Worked example: a nanobody against the flagella cluster protein of Halobacteria

Target, flagella cluster protein from Halobacteria (possibly one domain of it): MDIDTEELRASLTPREENEAIKSYQNTVSVACPACGEPFDDLVVCKQNPTSLDLSKRLDLCVGVDDDKAYIFTHS
Binder, starting nanobody: EVQLVESGGGVVQPGGSLRLSCAASGSTVENQVLAWYRQAPGKQRELVALILRSGTLASADSVKGRFTISRVNAKDTVYLQMNSLRPEDTALYYCYMLEKRGSIYSDYWGQGTLVTVSS

Co-folded model of the target and the binder:
Amino acid sequence: MDIDTEELRASLTPREENEAIKSYQNTVSVACPACGEPFDDLVVCKQNPTSLDLSKRLDLCVGVDDDKAYIFTHS
Amino acid sequence: EVQLVESGGGVVQPGGSLRLSCAASGSTVENQVLAWYRQAPGKQRELVALILRSGTLASADSVKGRFTISRVNAKDTVYLQMNSLRPEDTALYYCYMLEKRGSIYSDYWGQGTLVTVSS
Repeated sequence: MDIDTEELRASLTPREENEAIKSYQNTVSVACPACGEPFDDLVVCKQNPTSLDLSKRLDLCVGVDDDKAYIFTHS
Repeated sequence: EVQLVESGGGVVQPGGSLRLSCAASGSTVENQVLAWYRQAPGKQRELVALILRSGTLASADSVKGRFTISRVNAKDTVYLQMNSLRPEDTALYYCYMLEKRGSIYSDYWGQGTLVTVSS
């Protein structure tokens, strides 16, 4: 990704963290770096590989930085 | 050691205004990410307003048009001007800085200042 991921993280509201992921909610309508539309949540994958259990279908934009996947969810 | 110390919290009536201050020591506020977060009892902490390193401002939809974040570099101080206050704005307000020194990032949090909006 061609953006400052530390600054991105600092512009979001932290939610869940465990050994596999850290998730954030976008409460300020930050634009998705991939598609330019506001995203709902950011999930940062802390493990490689990572398995995600999604309860519903979501549109996803995915970036990679420092060997971590950054997953931006859109509804 | 970097420290952030908030002040300016208090009790105010609905529709009133308050200005929160956050004094930084051990670092400068210039060209850093600066933010205000808040946490109401029984709720998760949420981002209220921020200044990016670029100077770009953003605020949560719930406070847009009512709250304004700013900084005065000469004082190493960050402010949150809160207007048209509502009871749901009652929370502990935290100052936050993401400091960048070269390639190293460090998170700093204040201890919080309480804002109570009630008649």
Every structure and every binding outcome described here was computed, not measured in a laboratory. Residues are numbered sequentially along each chain.

1. The first variant carried Ser54Thr/Tyr96Leu/Asp107Val, one edit in CDR2 and two in CDR3. It underperformed the starting design in silico by a plain margin, so the starting design remained the incumbent. Before the edits, the binder's Tyr96 lay against Ala10 on a helix of the target, while Ser54 and Asp107 had no lasting contact with the target. The model gave no reliable placement for the three new side chains. Tyr96Leu removed an aromatic ring from the one position of the three that touched the target, which may have contributed, but the edits were made together and their effects cannot be separated.

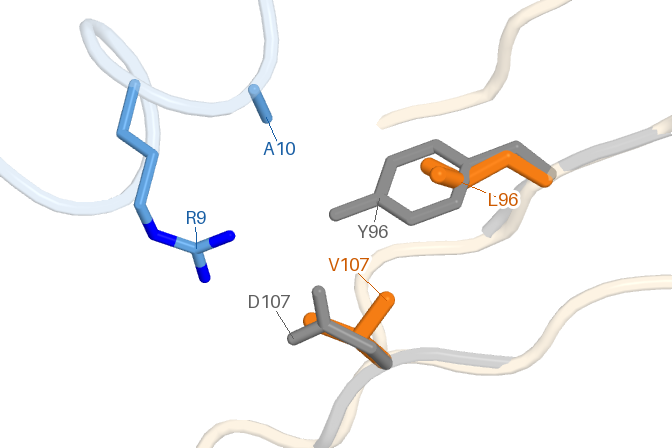
Close-up of Tyr96Leu and Asp107Val laid onto the earlier design's pose, with the old side chains in gray, the new ones in orange and the target's Arg9 and Ala10 in blue. The close-ups each come from a single predicted structure, whose polar contacts are dashed; only those that persist from model to model count as bonds in the text.

2. The next variant carried Leu98Trp, a single edit in CDR3. By the model it was more likely to bind than the incumbent, by a plain margin, and it became the new incumbent. The binder's Leu98 had rested against the target's Glu6 and Ala10; Trp98 covered both and reached Glu7 as well. Around it, the binder's Lys100 formed a salt bridge with the target's Asp4, and the backbone of Leu47 gained a hydrogen bond to Thr27. There were losses too: Tyr37 gave up its hydrogen bond to the backbone of Ala10, Tyr105 its hydrogen bond to Asp4, and Leu52 its contact with Glu7. The likely reason for the net gain is size, since the large, flat tryptophan can cover more of the helix than leucine.

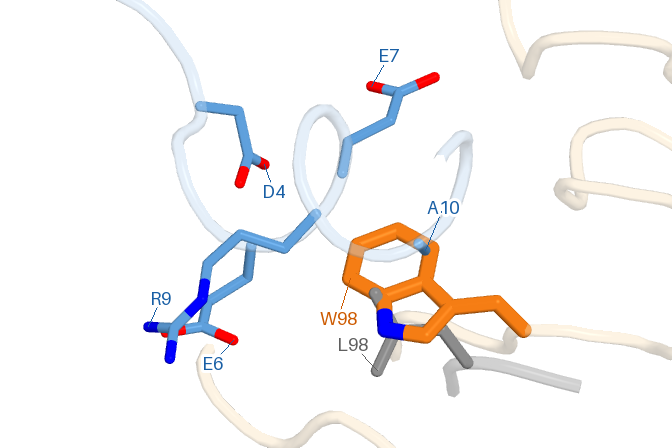
Close-up of Leu98Trp, with the target's Asp4, Glu6, Glu7, Arg9 and Ala10.

3. Leu52Gln, in CDR2, was then made on the design carrying Trp98. It was superior to the incumbent by the score, and by a large margin, so Gln52 was carried forward alongside Trp98. In the incumbent, the binder's Leu52 only grazed the target's Glu7 and Ser11. Gln52 instead formed a hydrogen bond with Ser11. A plausible reading is polarity: leucine had nothing to offer a serine hydroxyl, whereas glutamine's amide could pair with it.

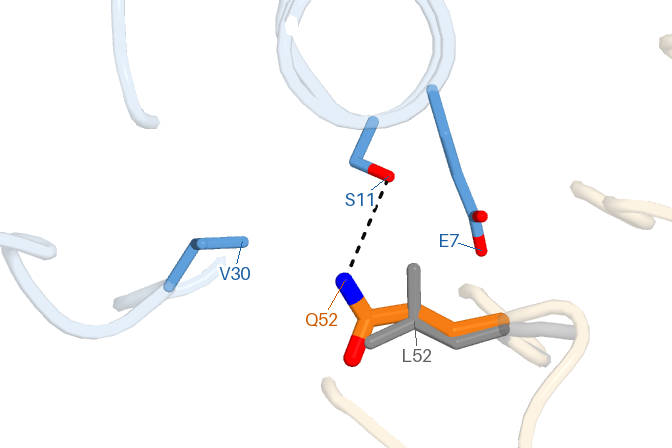
Close-up of Leu52Gln, with the target's Glu7, Ser11 and Val30.

4. This variant combined Ala58Ile in CDR2 with Trp98Leu/Tyr105Leu in CDR3. The modelled interaction became much weaker, and the incumbent was kept. In the incumbent, Ala58 sat against the target's Val28, Trp98 covered Glu6, Glu7 and Ala10, and Tyr105 rested on Glu6. None of the three replacements could be placed reliably. Losing two aromatic side chains beside the helix probably reduced the buried surface, but the share belonging to each edit, including the bulkier residue at 58, remains unknown.

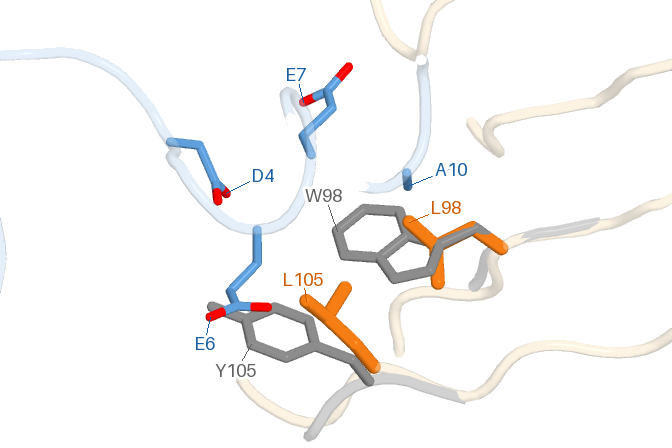
Close-up of Trp98Leu and Tyr105Leu laid onto the earlier design's pose, with the target's Asp4, Glu6, Glu7 and Ala10.

5. Leu50Ile, in CDR2, exchanged one aliphatic side chain for another of the same size. The variant was far less likely to bind than the incumbent, by the model, and Leu50 was retained. Both the old and the new side chain rested on the target's Ser11, so the direct contact looked unchanged. The visible difference was next door, where the binder's Gln52 lost its hydrogen bond to Ser11. Isoleucine branches closer to the backbone than leucine does, and that change of shape may have disturbed the fit.

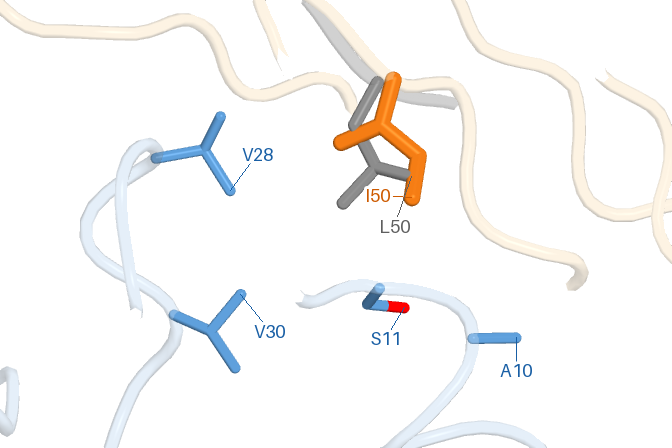
Close-up of Leu50Ile, with the target's Ala10, Ser11, Val28 and Val30.

6. Ala58Gly, also in CDR2, removed a single methyl group. The variant underperformed the incumbent in silico, plainly though not drastically, and Ala58 stayed. The binder's Ala58 had lain against the target's Val28, and Gly58 hardly reached it. Leu50 now touched Val28, and Tyr105 gained a hydrogen bond to Glu6. Against that, framework contacts disappeared: the hydrogen bond from Tyr37 to the backbone of Leu12, the contact of Gln44 with Arg15, and the hydrogen bond from the backbone of Arg45 to Arg15. The small nonpolar contact given up by alanine may have helped to hold this edge in place.

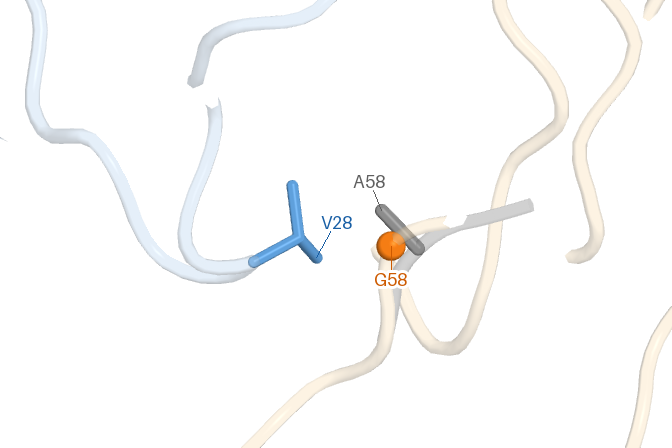
Close-up of Ala58Gly, with the target's Val28.

7. Leu50Thr placed a shorter, more polar side chain at the centre of CDR2's contact. By the score it was inferior to the incumbent by a wide margin, and Leu50 was kept. Where the binder's Leu50 had rested on the target's Ser11, Thr50 made only slight contact, and the neighbouring hydrogen bond between Gln52 and Ser11 was lost. Threonine probably offered too little nonpolar surface to replace leucine here.

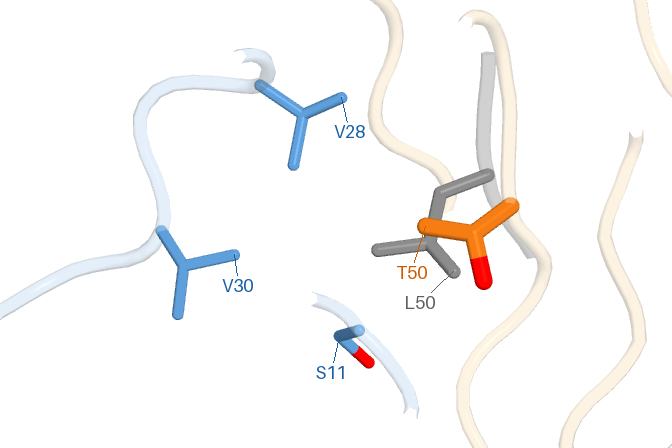
Close-up of Leu50Thr, with the target's Ser11, Val28 and Val30.

8. Lys100His was a single edit in CDR3. The modelled interaction weakened greatly, and the incumbent, with Lys100, stood. The binder's Lys100 had formed a salt bridge with Asp4, in a loop near the start of the target. His100 had no reliable placement. Histidine is shorter than lysine and mostly uncharged at neutral pH, so loss of the charge pair is a reasonable explanation.

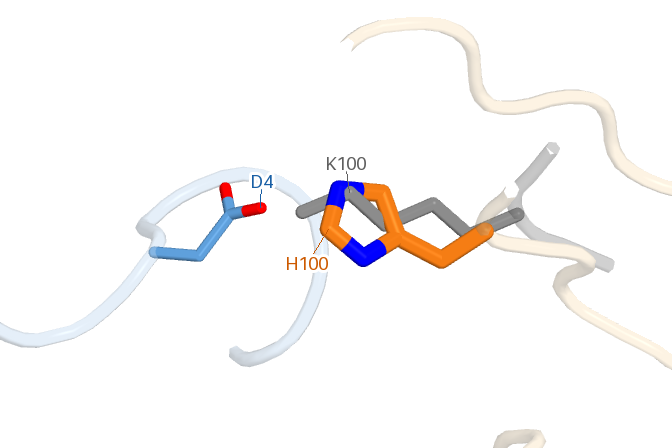
Close-up of Lys100His, with the target's Asp4.

9. Trp98Phe kept an aromatic ring in CDR3 but made it smaller. The variant was less likely to bind than the incumbent, by the model, with a plain difference, and Trp98 was retained. Phe98 still touched the same three target residues, Glu6, Glu7 and Ala10. Tyr105 even regained a hydrogen bond to Asp4 and lay against it, while Gln52 lost its hydrogen bond to Ser11. The smaller ring presumably covered less of the helix, although the list of direct contacts did not show this.

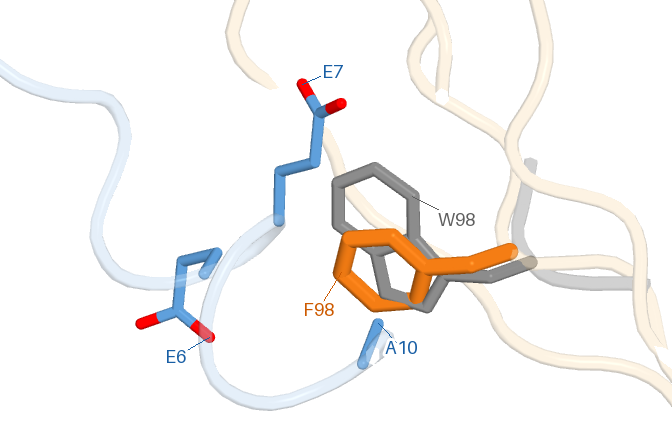
Close-up of Trp98Phe, with the target's Glu6, Glu7 and Ala10.

10. Trp98Tyr introduced an aromatic ring with a hydroxyl group at the same position. It fell far below the incumbent in silico, and Trp98 again stayed. Tyr98 formed a hydrogen bond with the target's Glu6 and kept contact with Glu6 and Ala10, but it no longer touched Glu7. Tyr105 gained a hydrogen bond to Asp4, and Gln52 lost the one to Ser11. It appears that an added polar contact did not make up for tryptophan's larger nonpolar surface.

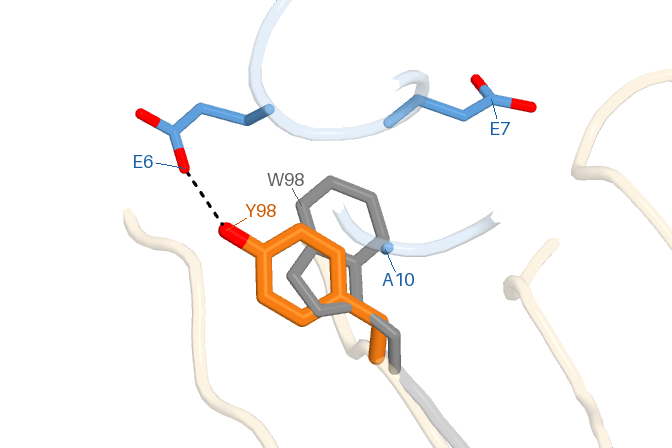
Close-up of Trp98Tyr, with the target's Glu6, Glu7 and Ala10.

11. Three edits came together here: Arg53His in CDR2 and Trp98Asn/Tyr105His in CDR3. The variant was much inferior to the incumbent by the score, and none of its edits was kept. Beforehand, Arg53 lay against the target's Glu7 and its backbone formed a hydrogen bond to the same residue, Trp98 covered Glu6, Glu7 and Ala10, and Tyr105 touched Glu6. The model could not settle any of the new side chains. Replacing tryptophan with small, polar asparagine probably cost nonpolar contact, but the other two edits may have contributed as well.

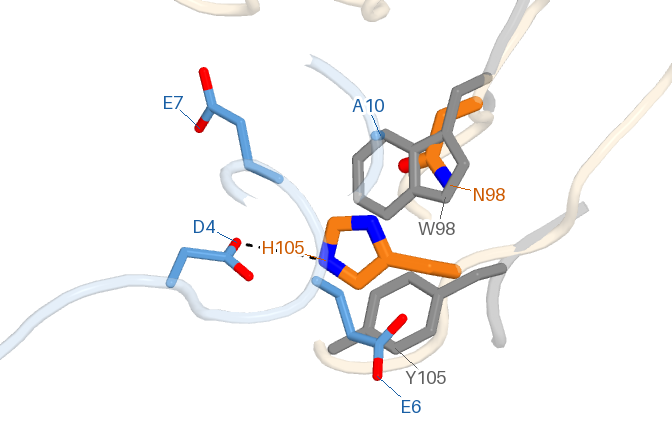
Close-up of Trp98Asn and Tyr105His, with the target's Asp4, Glu6, Glu7 and Ala10.

12. Tyr105Glu put an acidic side chain into CDR3. Its predicted binding was practically level with the incumbent's, and the incumbent, with Tyr105, was retained. Glu105 still touched the target's Glu6, now with two negative charges close together. Elsewhere, the binder's Arg53 formed a salt bridge with Asp4, and Lys100 formed one with Glu6. These new charge pairs may have offset the repulsion.

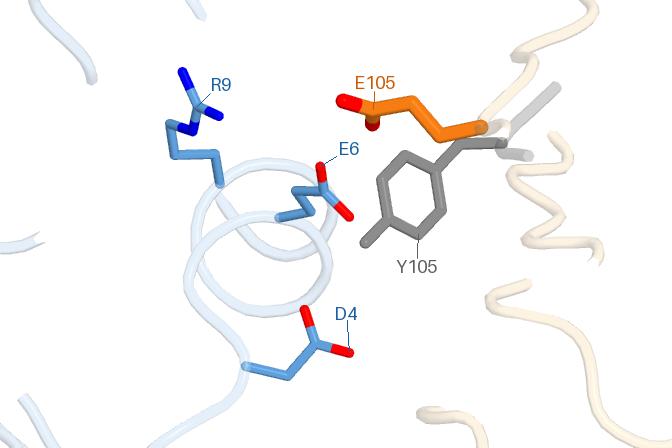
Close-up of Tyr105Glu, with the target's Asp4, Glu6 and Arg9.

13. This variant joined Glu30Arg/Val33Leu in CDR1 with Tyr105Ser in CDR3. It outperformed the incumbent in silico by a plain margin, and all three edits were carried forward with Trp98 and Gln52. The binder's Val33 had touched only Glu7 on the target; Leu33 touched Glu7, Ala10 and Ser11. Residue 30 had no lasting contact before or after. Ser105 made only slight contact with Glu6, where Tyr105 had rested, and Lys100 gained a salt bridge with Glu6. The longer leucine offers a likely reason for the gain, but no variant isolated it from the other two edits.

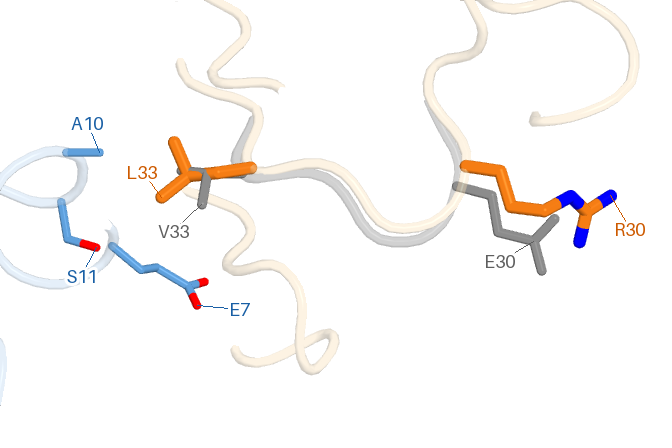
Close-up of Glu30Arg and Val33Leu, with the target's Glu7, Ala10 and Ser11.

14. Trp98Arg exchanged the aromatic side chain in CDR3 for a positively charged one. The variant was far less likely to bind than the incumbent, by the model, and Trp98 was kept. Arg98 formed a salt bridge with the target's Glu6, Ser105 gained a hydrogen bond to Glu6, and Gln52 touched Glu7. Trp98's broad contact with Glu6, Glu7 and Ala10 was gone, however, as were the framework contacts of Tyr37 with the backbone of Leu12 and of Gln44 and Arg45 with Arg15. One new charge pair seemingly could not replace the lost nonpolar surface.

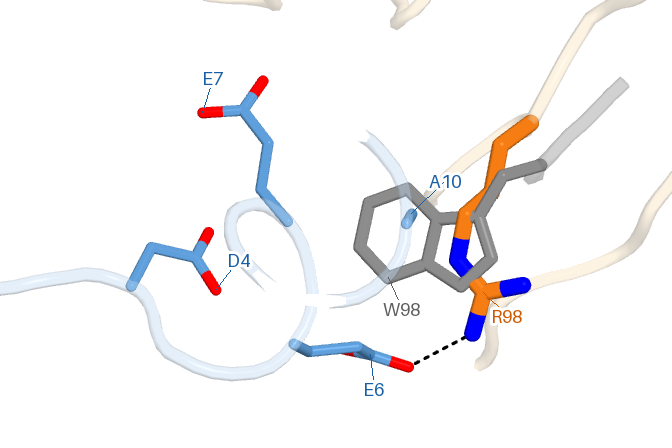
Close-up of Trp98Arg, with the target's Asp4, Glu6, Glu7 and Ala10.

15. Leu50Phe enlarged the CDR2 side chain facing the target's Ser11. The modelled interaction was much weaker than the incumbent's, and Leu50 remained. Leu50 had rested on Ser11, whereas Phe50 had no reliable placement. The bulkier ring probably did not fit in the space that leucine occupied.

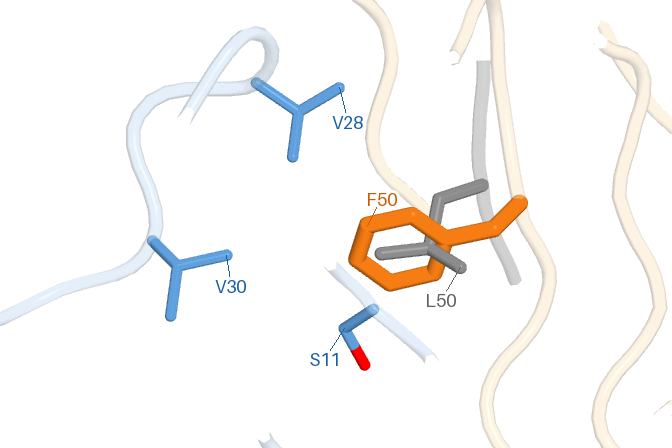
Close-up of Leu50Phe, with the target's Ser11, Val28 and Val30.

16. Leu50Ile was made on the incumbent that now carried Arg30, Leu33 and Ser105. It was inferior by the score, by a plain margin, and Leu50 stayed in place. Isoleucine rested on the target's Ser11 just as leucine had, and no other contact was recorded as changing. The contacts therefore do not explain the result; a poorer fit of the branched side chain is only a possibility.

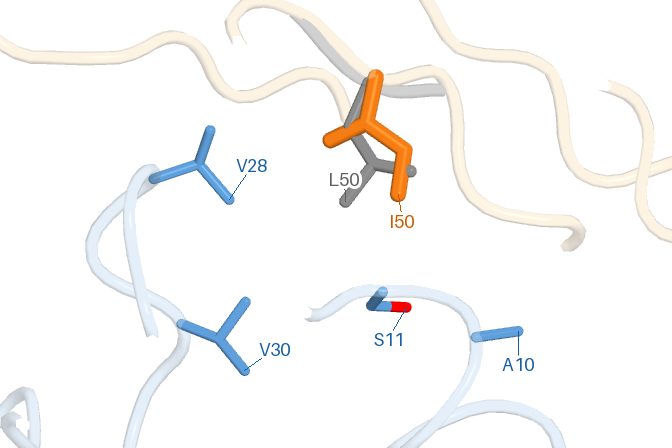
Close-up of Leu50Ile, with the target's Ala10, Ser11, Val28 and Val30.

17. Leu50Glu put a negative charge at the same CDR2 position. It underperformed the incumbent in silico by a large margin, and the incumbent was kept. Leu50's contact with the target's Ser11 was not replaced, since Glu50 had no reliable placement. A charged side chain was probably a poor substitute where leucine had supplied nonpolar contact.

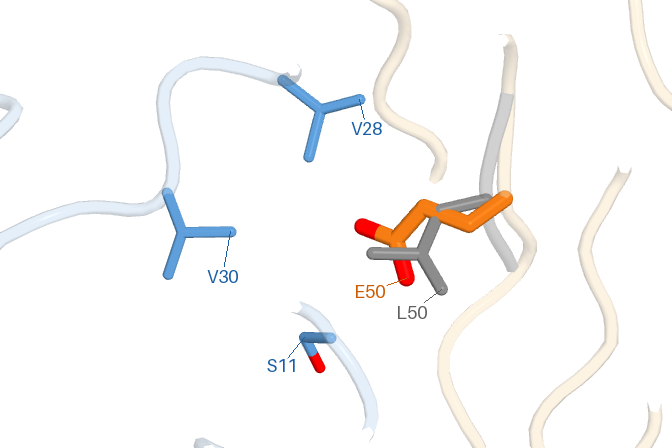
Close-up of Leu50Glu laid onto the earlier design's pose, with the target's Ser11, Val28 and Val30.

The best design overall was the variant from paragraph 13, which carried Glu30Arg/Val33Leu/Leu52Gln/Leu98Trp/Tyr105Ser relative to the start. Its predicted binding was far better than the starting design's, and its modelled interface was confident.

Binder, final design: EVQLVESGGGVVQPGGSLRLSCAASGSTVRNQLLAWYRQAPGKQRELVALIQRSGTLASADSVKGRFTISRVNAKDTVYLQMNSLRPEDTALYYCYMWEKRGSISSDYWGQGTLVTVSS

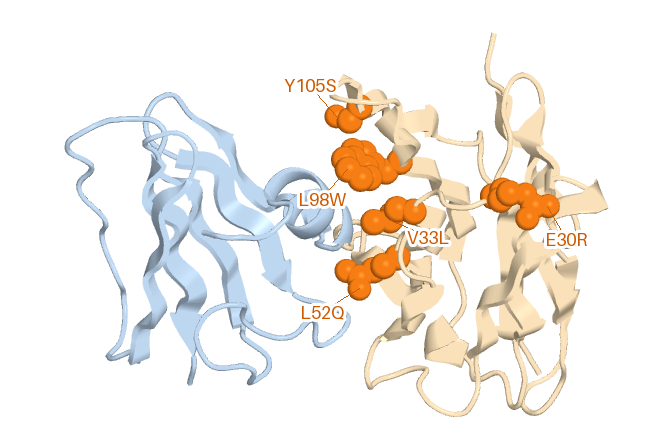
The whole final complex, with the target in pale blue, the binder in pale orange and the side chains that differ from the start shown as orange spheres.

What this target wants from a binder, as far as the predictions show, is a broad nonpolar contact on its helix, flanked by well-placed polar and charged partners. At binder position 98, over Glu6, Glu7 and Ala10, they favor tryptophan; phenylalanine, tyrosine and arginine each scored lower, even when they kept or added contacts with Glu6. At position 50, against Ser11, they favor leucine: isoleucine, threonine, phenylalanine and glutamate all lost ground, so changes of shape, size or polarity there are best avoided. At position 52, glutamine's hydrogen bond to Ser11 is preferred to leucine. At position 100, lysine suits the acidic Asp4 and Glu6, and histidine was a poor replacement. Alanine at 58, beside Val28, is favored over glycine; isoleucine was tried only in company. Leucine at 33 looks promising, but its benefit was never separated from that of arginine at 30 and serine at 105. Position 105 seems more tolerant, since glutamate matched tyrosine there. The framework contacts with Leu12, Thr13 and Arg15 also deserve protection, because some of them vanished in two of the weaker variants.